Researcher: The target is the Thoeris anti-defense 2-like domain-containing protein from Agricanvirus.

Target sequence: MTDKSEISHGGGDQPMEKEQSNLSVLVNYSTGVMEGDRFSYSVALALLKDGIKIKREEWSNAFLVFVPGTQNVELPKGSPYEVALHGKKSVANIRPHVDLYTEYGEFEVGWTPTQPDLHAQDWMIVLDKPSVNEDEDNS

Starting minibinder sequence: SREAEKQAALIAFRAQFFEENAGEVMAKIKEYLAAGGPTPEQQKELDKLPEELMKSLAPKQKAFEAELDQ

Co-folded model of the target and the binder:
């Protein structure tokens, strides 16, 4: 009764992918930016601060994400921030910053543009889609 | 740069167009997602509405682009 000839591909075109496509339409229509548009860093940065992922055209599986600041974050005893402040504060505000999700699947906290990045005209949006590498055999 | 300014203007133009014309489409997407996702029939409806918007947008965008190239 089992039949191996049916490859049960659990991924593919599941409801989650269609929901992602509909969310992409909301992003496109609310911003006026379409997939495939290329633009300057100044446009890209404005979109990034609105929570839209951006990348250079040539980047492979990498993108920038804006991380909003957080007020009144508890600083655990022994953590680097708590130690650096000598316990004078057990709570601090964390300012907003930009992180790079690298092609190797890691977040690099605190990305800053290079001069070529600043002058580039090939910035694009990245729309969320189900992962390419879902935990995975290789990065 | 001038190219960057043209792109920003084009993006703003499309955003205004969609704000004026895509309210029904966006409201339906939000409604269907809030109800647990579109049914296949609802998704078929959602696939059709953008075609009419894009047909309406295309000539207006082309005219706007021509003005920007002046």
């Amino acid at each position: 009764m089992t039949d191996k000839s049916e490859i049960s591909h659990g991924g593919g075109d599941q409801p989650m992918e269609k929901e992602q496509s509909n969310l992409s339409v909301l992003v496109n229509y609310s911003t006026g930016v379409m997939e495939g548009d290329r633009f300057s860093y100044s446009v890209a940065l404005a979109l990034l601060k609105d929570g839209i992922k951006i990348k250079r055209e040539e980047w492979s599986n990498a993108f920038l994400v804006f991380v909003p600041g957080t007020q009144n974050v508890e600083l655990p005893k022994g953590s680097p921030y708590e130690v650096a402040l000598h316990g004078k504060k057990s709570v601090a505000n964390i300012r907003p910053h930009v992180d790079l999700y690298t092609e190797y699947g890691e977040f690099e906290v605190g990305w800053t543009p290079t001069q070529p990045d600043l002058h580039a005209q090939d910035w694009m949006i990245v729309l969320d889609k189900p992962s390419v590498n879902e935990d995975e055999d290789n990065s | 740069s001038r190219e960057a300014e043209k792109q920003a203007a084009l993006i703003a133009f499309r955003a205004q167009f969609f704000e004026e014309n895509a309210g029904e489409v966006m409201a339906k997407i939000k409604e269907y997602l809030a109800a647990g996702g579109p049914t296949p029939e609802q998704q078929k409806e959602l696939d059709k509405l953008p075609e009419e918007l894009m047909k309406s947008l295309a000539p207006k965008q082309k005219a706007f682009e021509a003005e920007l190239d002046q």

Modeller: All structures and binding changes here are computed from predicted interfaces rather than measured.

Researcher: What does mutating the binder's arginine 14 to asparagine do?

Modeller: Predicted binding is weaker, and the design has no reliable placement on the target. From the first helix, Arg14 forms a salt bridge with target Asp37, hydrogen-bonds to the Gly32 backbone and lies against Gly32 and Met34. Asparagine is uncharged and probably too short to span that loop.

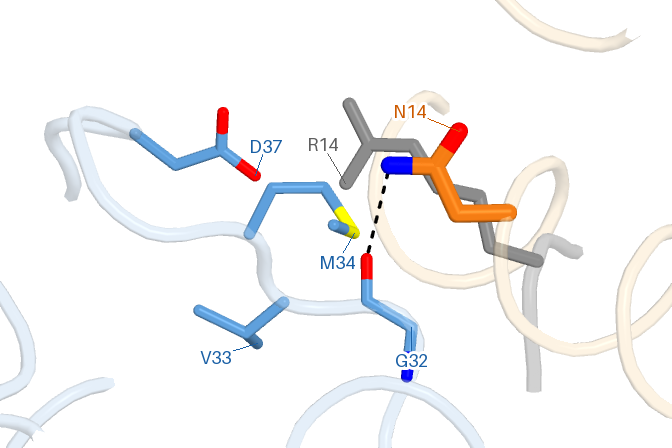
Arginine 14 to asparagine near target Gly32, Met34 and Asp37, with the old side chain gray, the new one orange and target residues blue. Each close-up shows one of several predicted models, with close polar atoms joined by dashes; the description keeps to bonds found in a majority of the models.

Researcher: What about glutamine 7 to asparagine, alanine 8 to glycine and alanine 15 to isoleucine together?

Modeller: Computed binding goes down, again without a dependable pose. These first-helix residues have little or no contact with the target to lose. Glycine may loosen the helix, or isoleucine may crowd target Tyr29, Thr31 and Gly32, but the effects can't be separated.

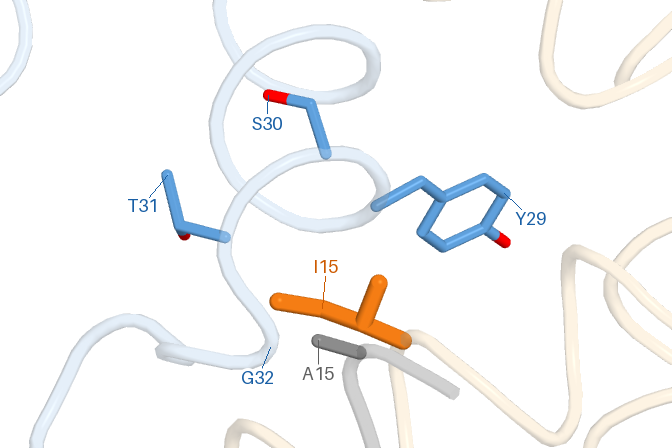
Alanine 15 to isoleucine, overlaid on the earlier pose beside target Tyr29, Ser30, Thr31 and Gly32.

Researcher: And proline 50 to histidine, in the second helix?

Modeller: Predicted binding is much stronger, making this the best design so far. Pro50 only grazes target Tyr29, whereas His50 packs against Val25 and Tyr29 and hydrogen-bonds to the tyrosine. A ring with polar nitrogens seems well matched to that residue, and removing proline may also steady the helix. Binder Met26 loses touch with target Ser30, but His50 is carried forward.

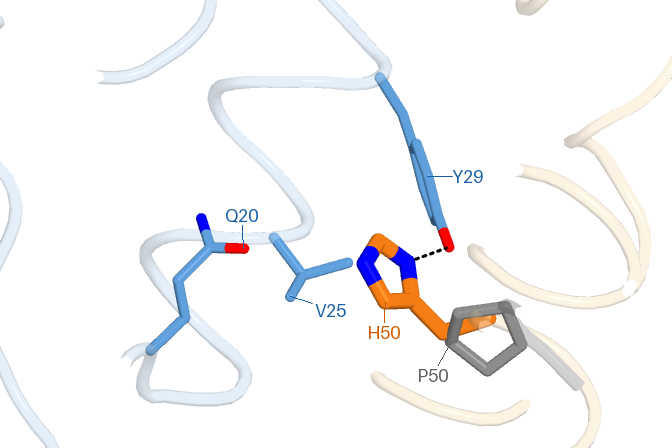
Proline 50 to histidine near target Gln20, Val25 and Tyr29, with the old binder overlaid on the new pose.

Researcher: How does proline 38 to leucine fare on top of that?

Modeller: Computed binding is essentially unchanged, so Pro38 stays. Either residue in this binder loop just brushes target Asn22, leaving leucine little to bury.

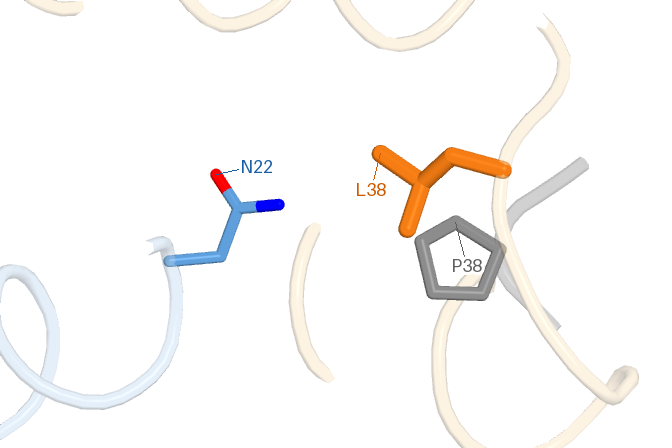
Proline 38 to leucine beside target Asn22.

Researcher: What happens with phenylalanine 18 to threonine?

Modeller: The calculation disfavors it. Phe18, on the first helix, covers target Asn28, Tyr29, Gly32 and Met34. Threonine keeps only Tyr29, adding a hydrogen bond to its backbone. The binder shifts, and its Leu33 and Met54 leave target Leu23 and Met34. One polar bond apparently can't replace the ring's broad packing.

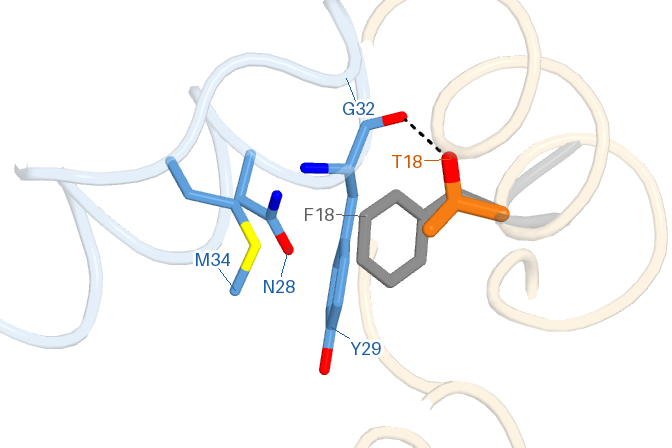
Phenylalanine 18 to threonine among target Asn28, Tyr29, Gly32 and Met34.

Researcher: Suppose we combine arginine 14 to threonine, histidine 50 to leucine and glutamate 51 to tryptophan.

Modeller: Predicted binding is far weaker, with no trustworthy pose. The design removes both Arg14's salt bridge and His50's hydrogen bond, while Glu51 has no stable target contact. Those losses are plausible causes, though this combination can't apportion the blame.

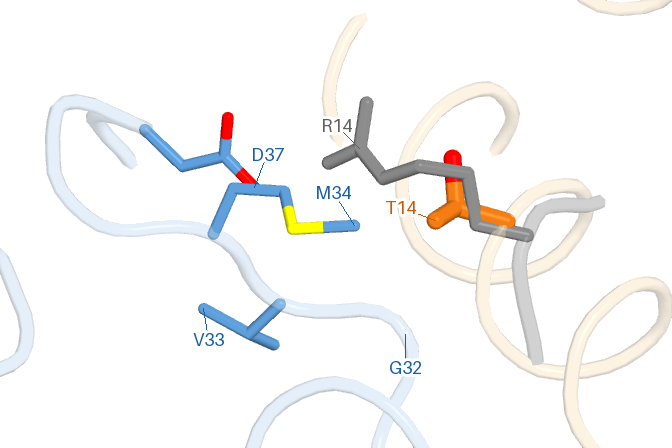
Arginine 14 to threonine, overlaid on the earlier pose near target Gly32, Val33, Met34 and Asp37.

Researcher: What about alanine 22 to serine, in the first helix?

Modeller: The calculation has no real preference, and Ala22 stays. Both small side chains rest on target Tyr29, and the hydroxyl adds no new interaction.

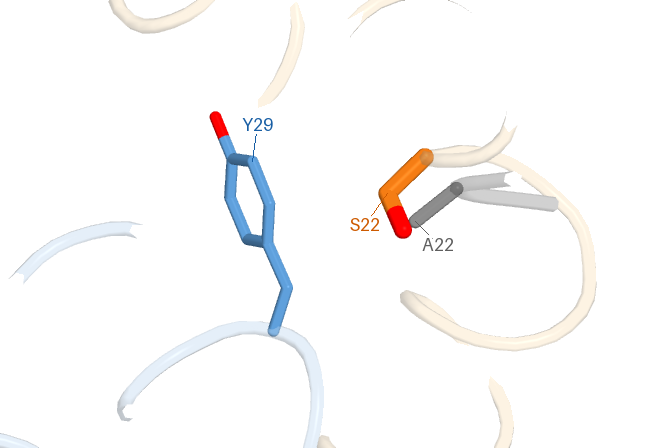
Alanine 22 to serine beside target Tyr29.

Researcher: And arginine 14 to threonine alone?

Modeller: Computed binding goes down sharply. Thr14 has no lasting target contact, so the interactions with Gly32, Met34 and Asp37 disappear. The pose moves, and binder Val25 comes off target Tyr29. This mutation is damaging by itself, which suggests that Arg14 helps position the binder.

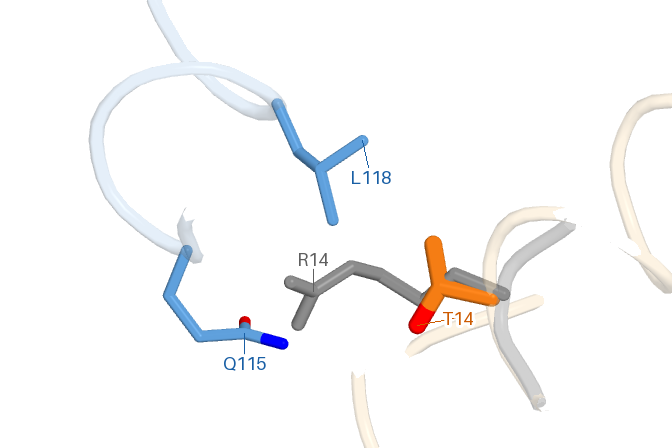
Arginine 14 to threonine near target Gln115 and Leu118, with the old binder overlaid on the new pose.

Researcher: What does leucine 57 to isoleucine do?

Modeller: Predicted binding is about the same, so Leu57 remains. It sits on the second helix and hardly reaches target Met34. Isoleucine loses that marginal contact at no evident cost.

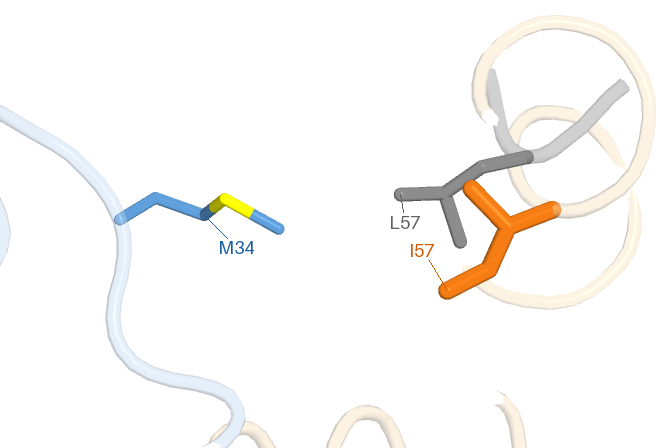
Leucine 57 to isoleucine near target Met34.

Researcher: How about arginine 14 to tyrosine?

Modeller: It is disfavored by the calculation. Tyr14 still touches target Gly32 but loses the backbone hydrogen bond, the Asp37 salt bridge and the Met34 packing. Binder Phe18 and Met54 also leave Met34. Binder Gln7 gains hydrogen bonds to the backbone of target Arg38 and Ser40, and binder Ile11 reaches Val43, but these don't compensate. Bulk seems no substitute for arginine's charged, hydrogen-bonding tip.

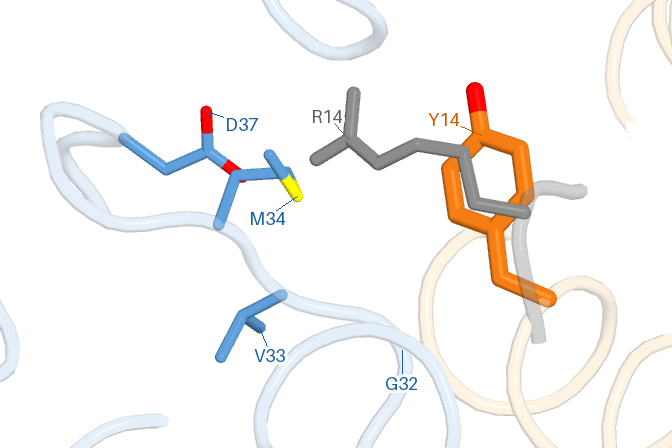
Arginine 14 to tyrosine beside target Gly32, Val33, Met34 and Asp37.

Researcher: And glutamine 43 to leucine, in the second helix?

Modeller: Computed binding goes down. Gln43 hydrogen-bonds to target Asn22, which leucine's side chain cannot do, and Leu43 merely skims Leu23. The pose shifts, bringing binder Ile29 onto Tyr29 but taking Phe18 off Asn28, and Met26 and Lys30 off Leu26. The polar link may hold this end in register.

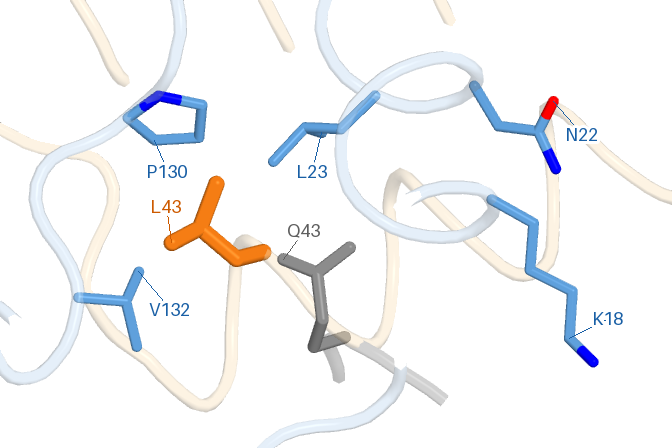
Glutamine 43 to leucine near target Lys18, Asn22 and Leu23.

Researcher: What happens with glutamine 7 to arginine?

Modeller: Predicted binding is stronger, and this becomes the best design so far, with Arg7 joining His50. Gln7 lies against target Phe39, while Arg7 packs along Arg38 and hydrogen-bonds to its backbone. Those contacts apparently outweigh having like charges close together. Binder Met26 also regains target Ser30, and binder Asp47 forms a salt bridge with target Lys18.

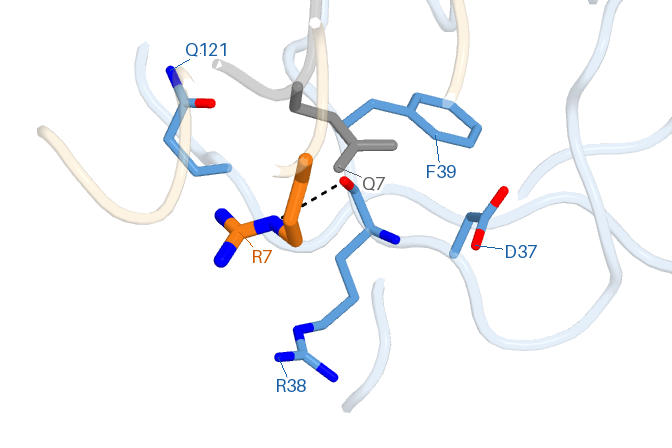
Glutamine 7 to arginine near target Asp37, Arg38, Phe39 and Gln121.

Researcher: What about arginine 14 to lysine, isoleucine 29 to glutamate and glutamine 43 to asparagine together?

Modeller: The calculation strongly disfavors them. Lys14 keeps the salt bridge to target Asp37 but loses the Gly32 hydrogen bond and Met34 packing. Position 29, in the first helix, trades packing on Asn22 and Leu26 for contact with Leu23 and a hydrogen bond to Ser21. Asn43 bonds to Glu19 and the backbone of Gln20 and Asn22. The binder shifts, losing Arg7's bond to target Arg38 and Met26's contact with Leu26. No single mutation can be blamed, but the new polar contacts don't rescue the design.

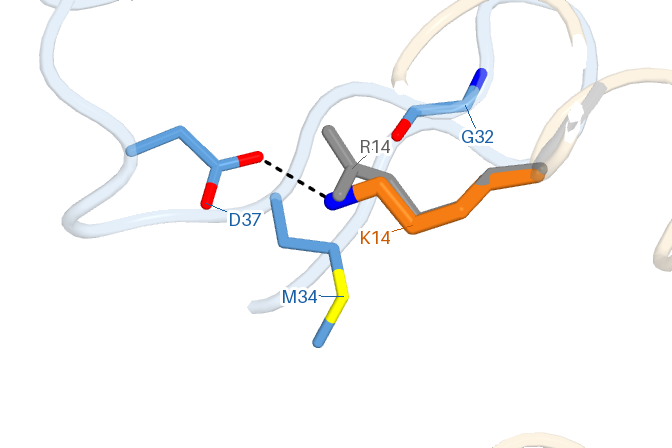
Arginine 14 to lysine near target Gly32, Met34 and Asp37, with the old binder overlaid on the new pose.

Researcher: And leucine 49 to methionine?

Modeller: Computed binding holds level, and Leu49 stays. Neither residue at this second-helix position engages the target. The salt bridge from binder Asp47 to target Lys18 disappears, so it probably contributes little.

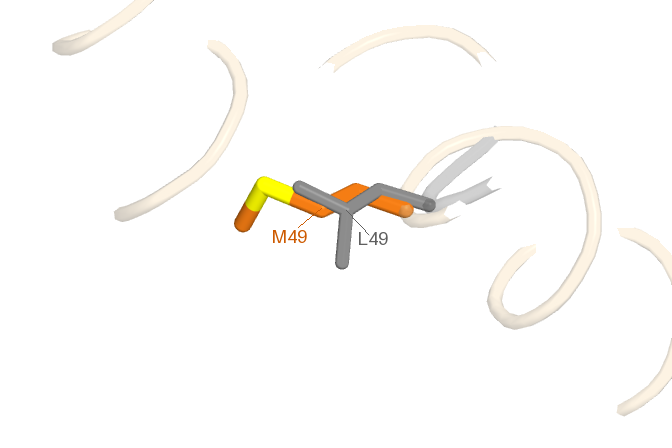
Leucine 49 to methionine, with no target residue close enough to draw.

Researcher: How does leucine 33 to histidine fare?

Modeller: Predicted binding hardly changes, so Leu33 is kept. Late in the first helix, it touches target Leu23, while histidine makes no consistent contact. That packing looks dispensable.

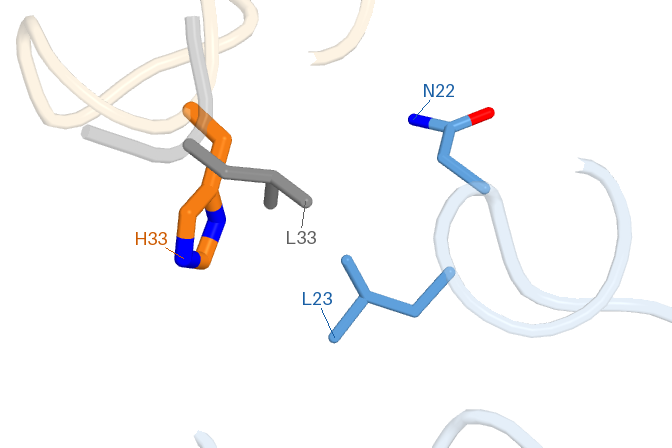
Leucine 33 to histidine near target Asn22 and Leu23.

Researcher: What does isoleucine 11 to methionine do?

Modeller: Computed binding goes down a long way. Ile11, on the first helix, nestles against target Val33, Asp37 and Phe39. Methionine keeps Val33 but swaps the others for Val43, and binder Met26 and Asp47 lose target Ser30 and Lys18. Both side chains are hydrophobic, so shape probably matters: branched isoleucine may fill this spot better than a long, flexible chain.

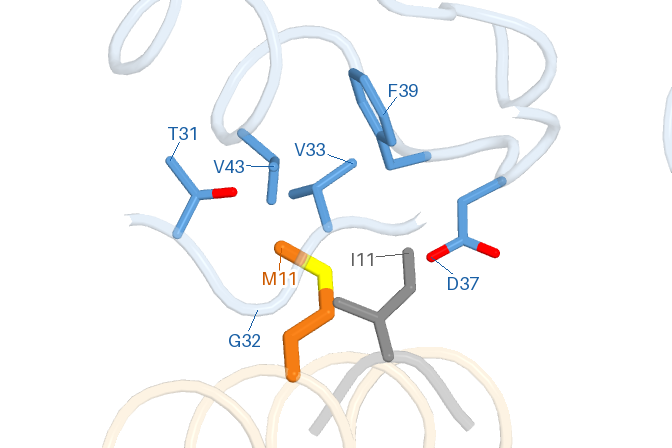
Isoleucine 11 to methionine among target Val33, Asp37, Phe39 and Val43.

Researcher: What about alanine 4 to leucine, alanine 8 to glutamate and valine 25 to alanine, all in the first helix?

Modeller: The calculation favors this design, and all three mutations are kept. Ala4 touches only target Gln121, while Leu4 also reaches Phe39 and Ser40. Glu8 turns an idle position into one that packs against Phe39 and Val43 and hydrogen-bonds to Ser40's side chain and backbone. Ala25 touches Tyr29 as valine does, and the Asp47 salt bridge drops out. The wider coverage around Phe39 plausibly explains the gain, though no mutation is isolated.

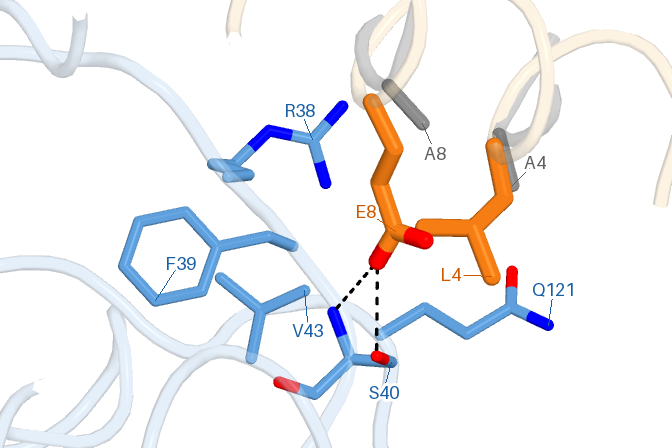
Alanine 4 to leucine and alanine 8 to glutamate near target Phe39, Ser40, Val43 and Gln121.

Researcher: Which design is best overall?

Modeller: That one, carrying Leu4, Arg7, Glu8, Ala25 and His50. Its predicted binding is far stronger than the starting design's, and its interface is modelled with confidence.

Final sequence: SRELEKREALIAFRAQFFEENAGEAMAKIKEYLAAGGPTPEQQKELDKLHEELMKSLAPKQKAFEAELDQ

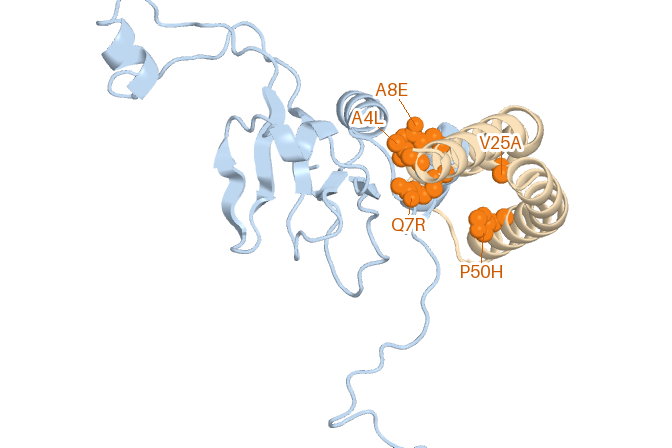
The final complex, with the target pale blue, the binder pale orange and side chains that differ from the start as orange spheres.

Researcher: What does this target want from a binder?

Modeller: Along the target's loop from Gly32 to Ser40, the predictions favor arginine at binder position 14, reaching both Asp37 and the Gly32 backbone, with branched, hydrophobic isoleucine at 11. Arginine at 7 suits the Arg38 backbone, and leucine at 4 with glutamate at 8 is favored around Phe39 and Ser40, though only tested together with Ala25.

Along the target's helix, they favor a broad aromatic ring at binder position 18 over Tyr29 and Met34, histidine at 50 to pack and hydrogen-bond with Tyr29, and glutamine at 43 to bond with Asn22. Hydrophobic binder residues Met26, Ile29, Leu53 and Met54 complete the surface, though none is tested alone.

The predictions argue against short or uncharged replacements for Arg14, methionine at 11, threonine at 18 and leucine at 43. The mutations tried at 22, 33, 38, 49 and 57 make little computed difference.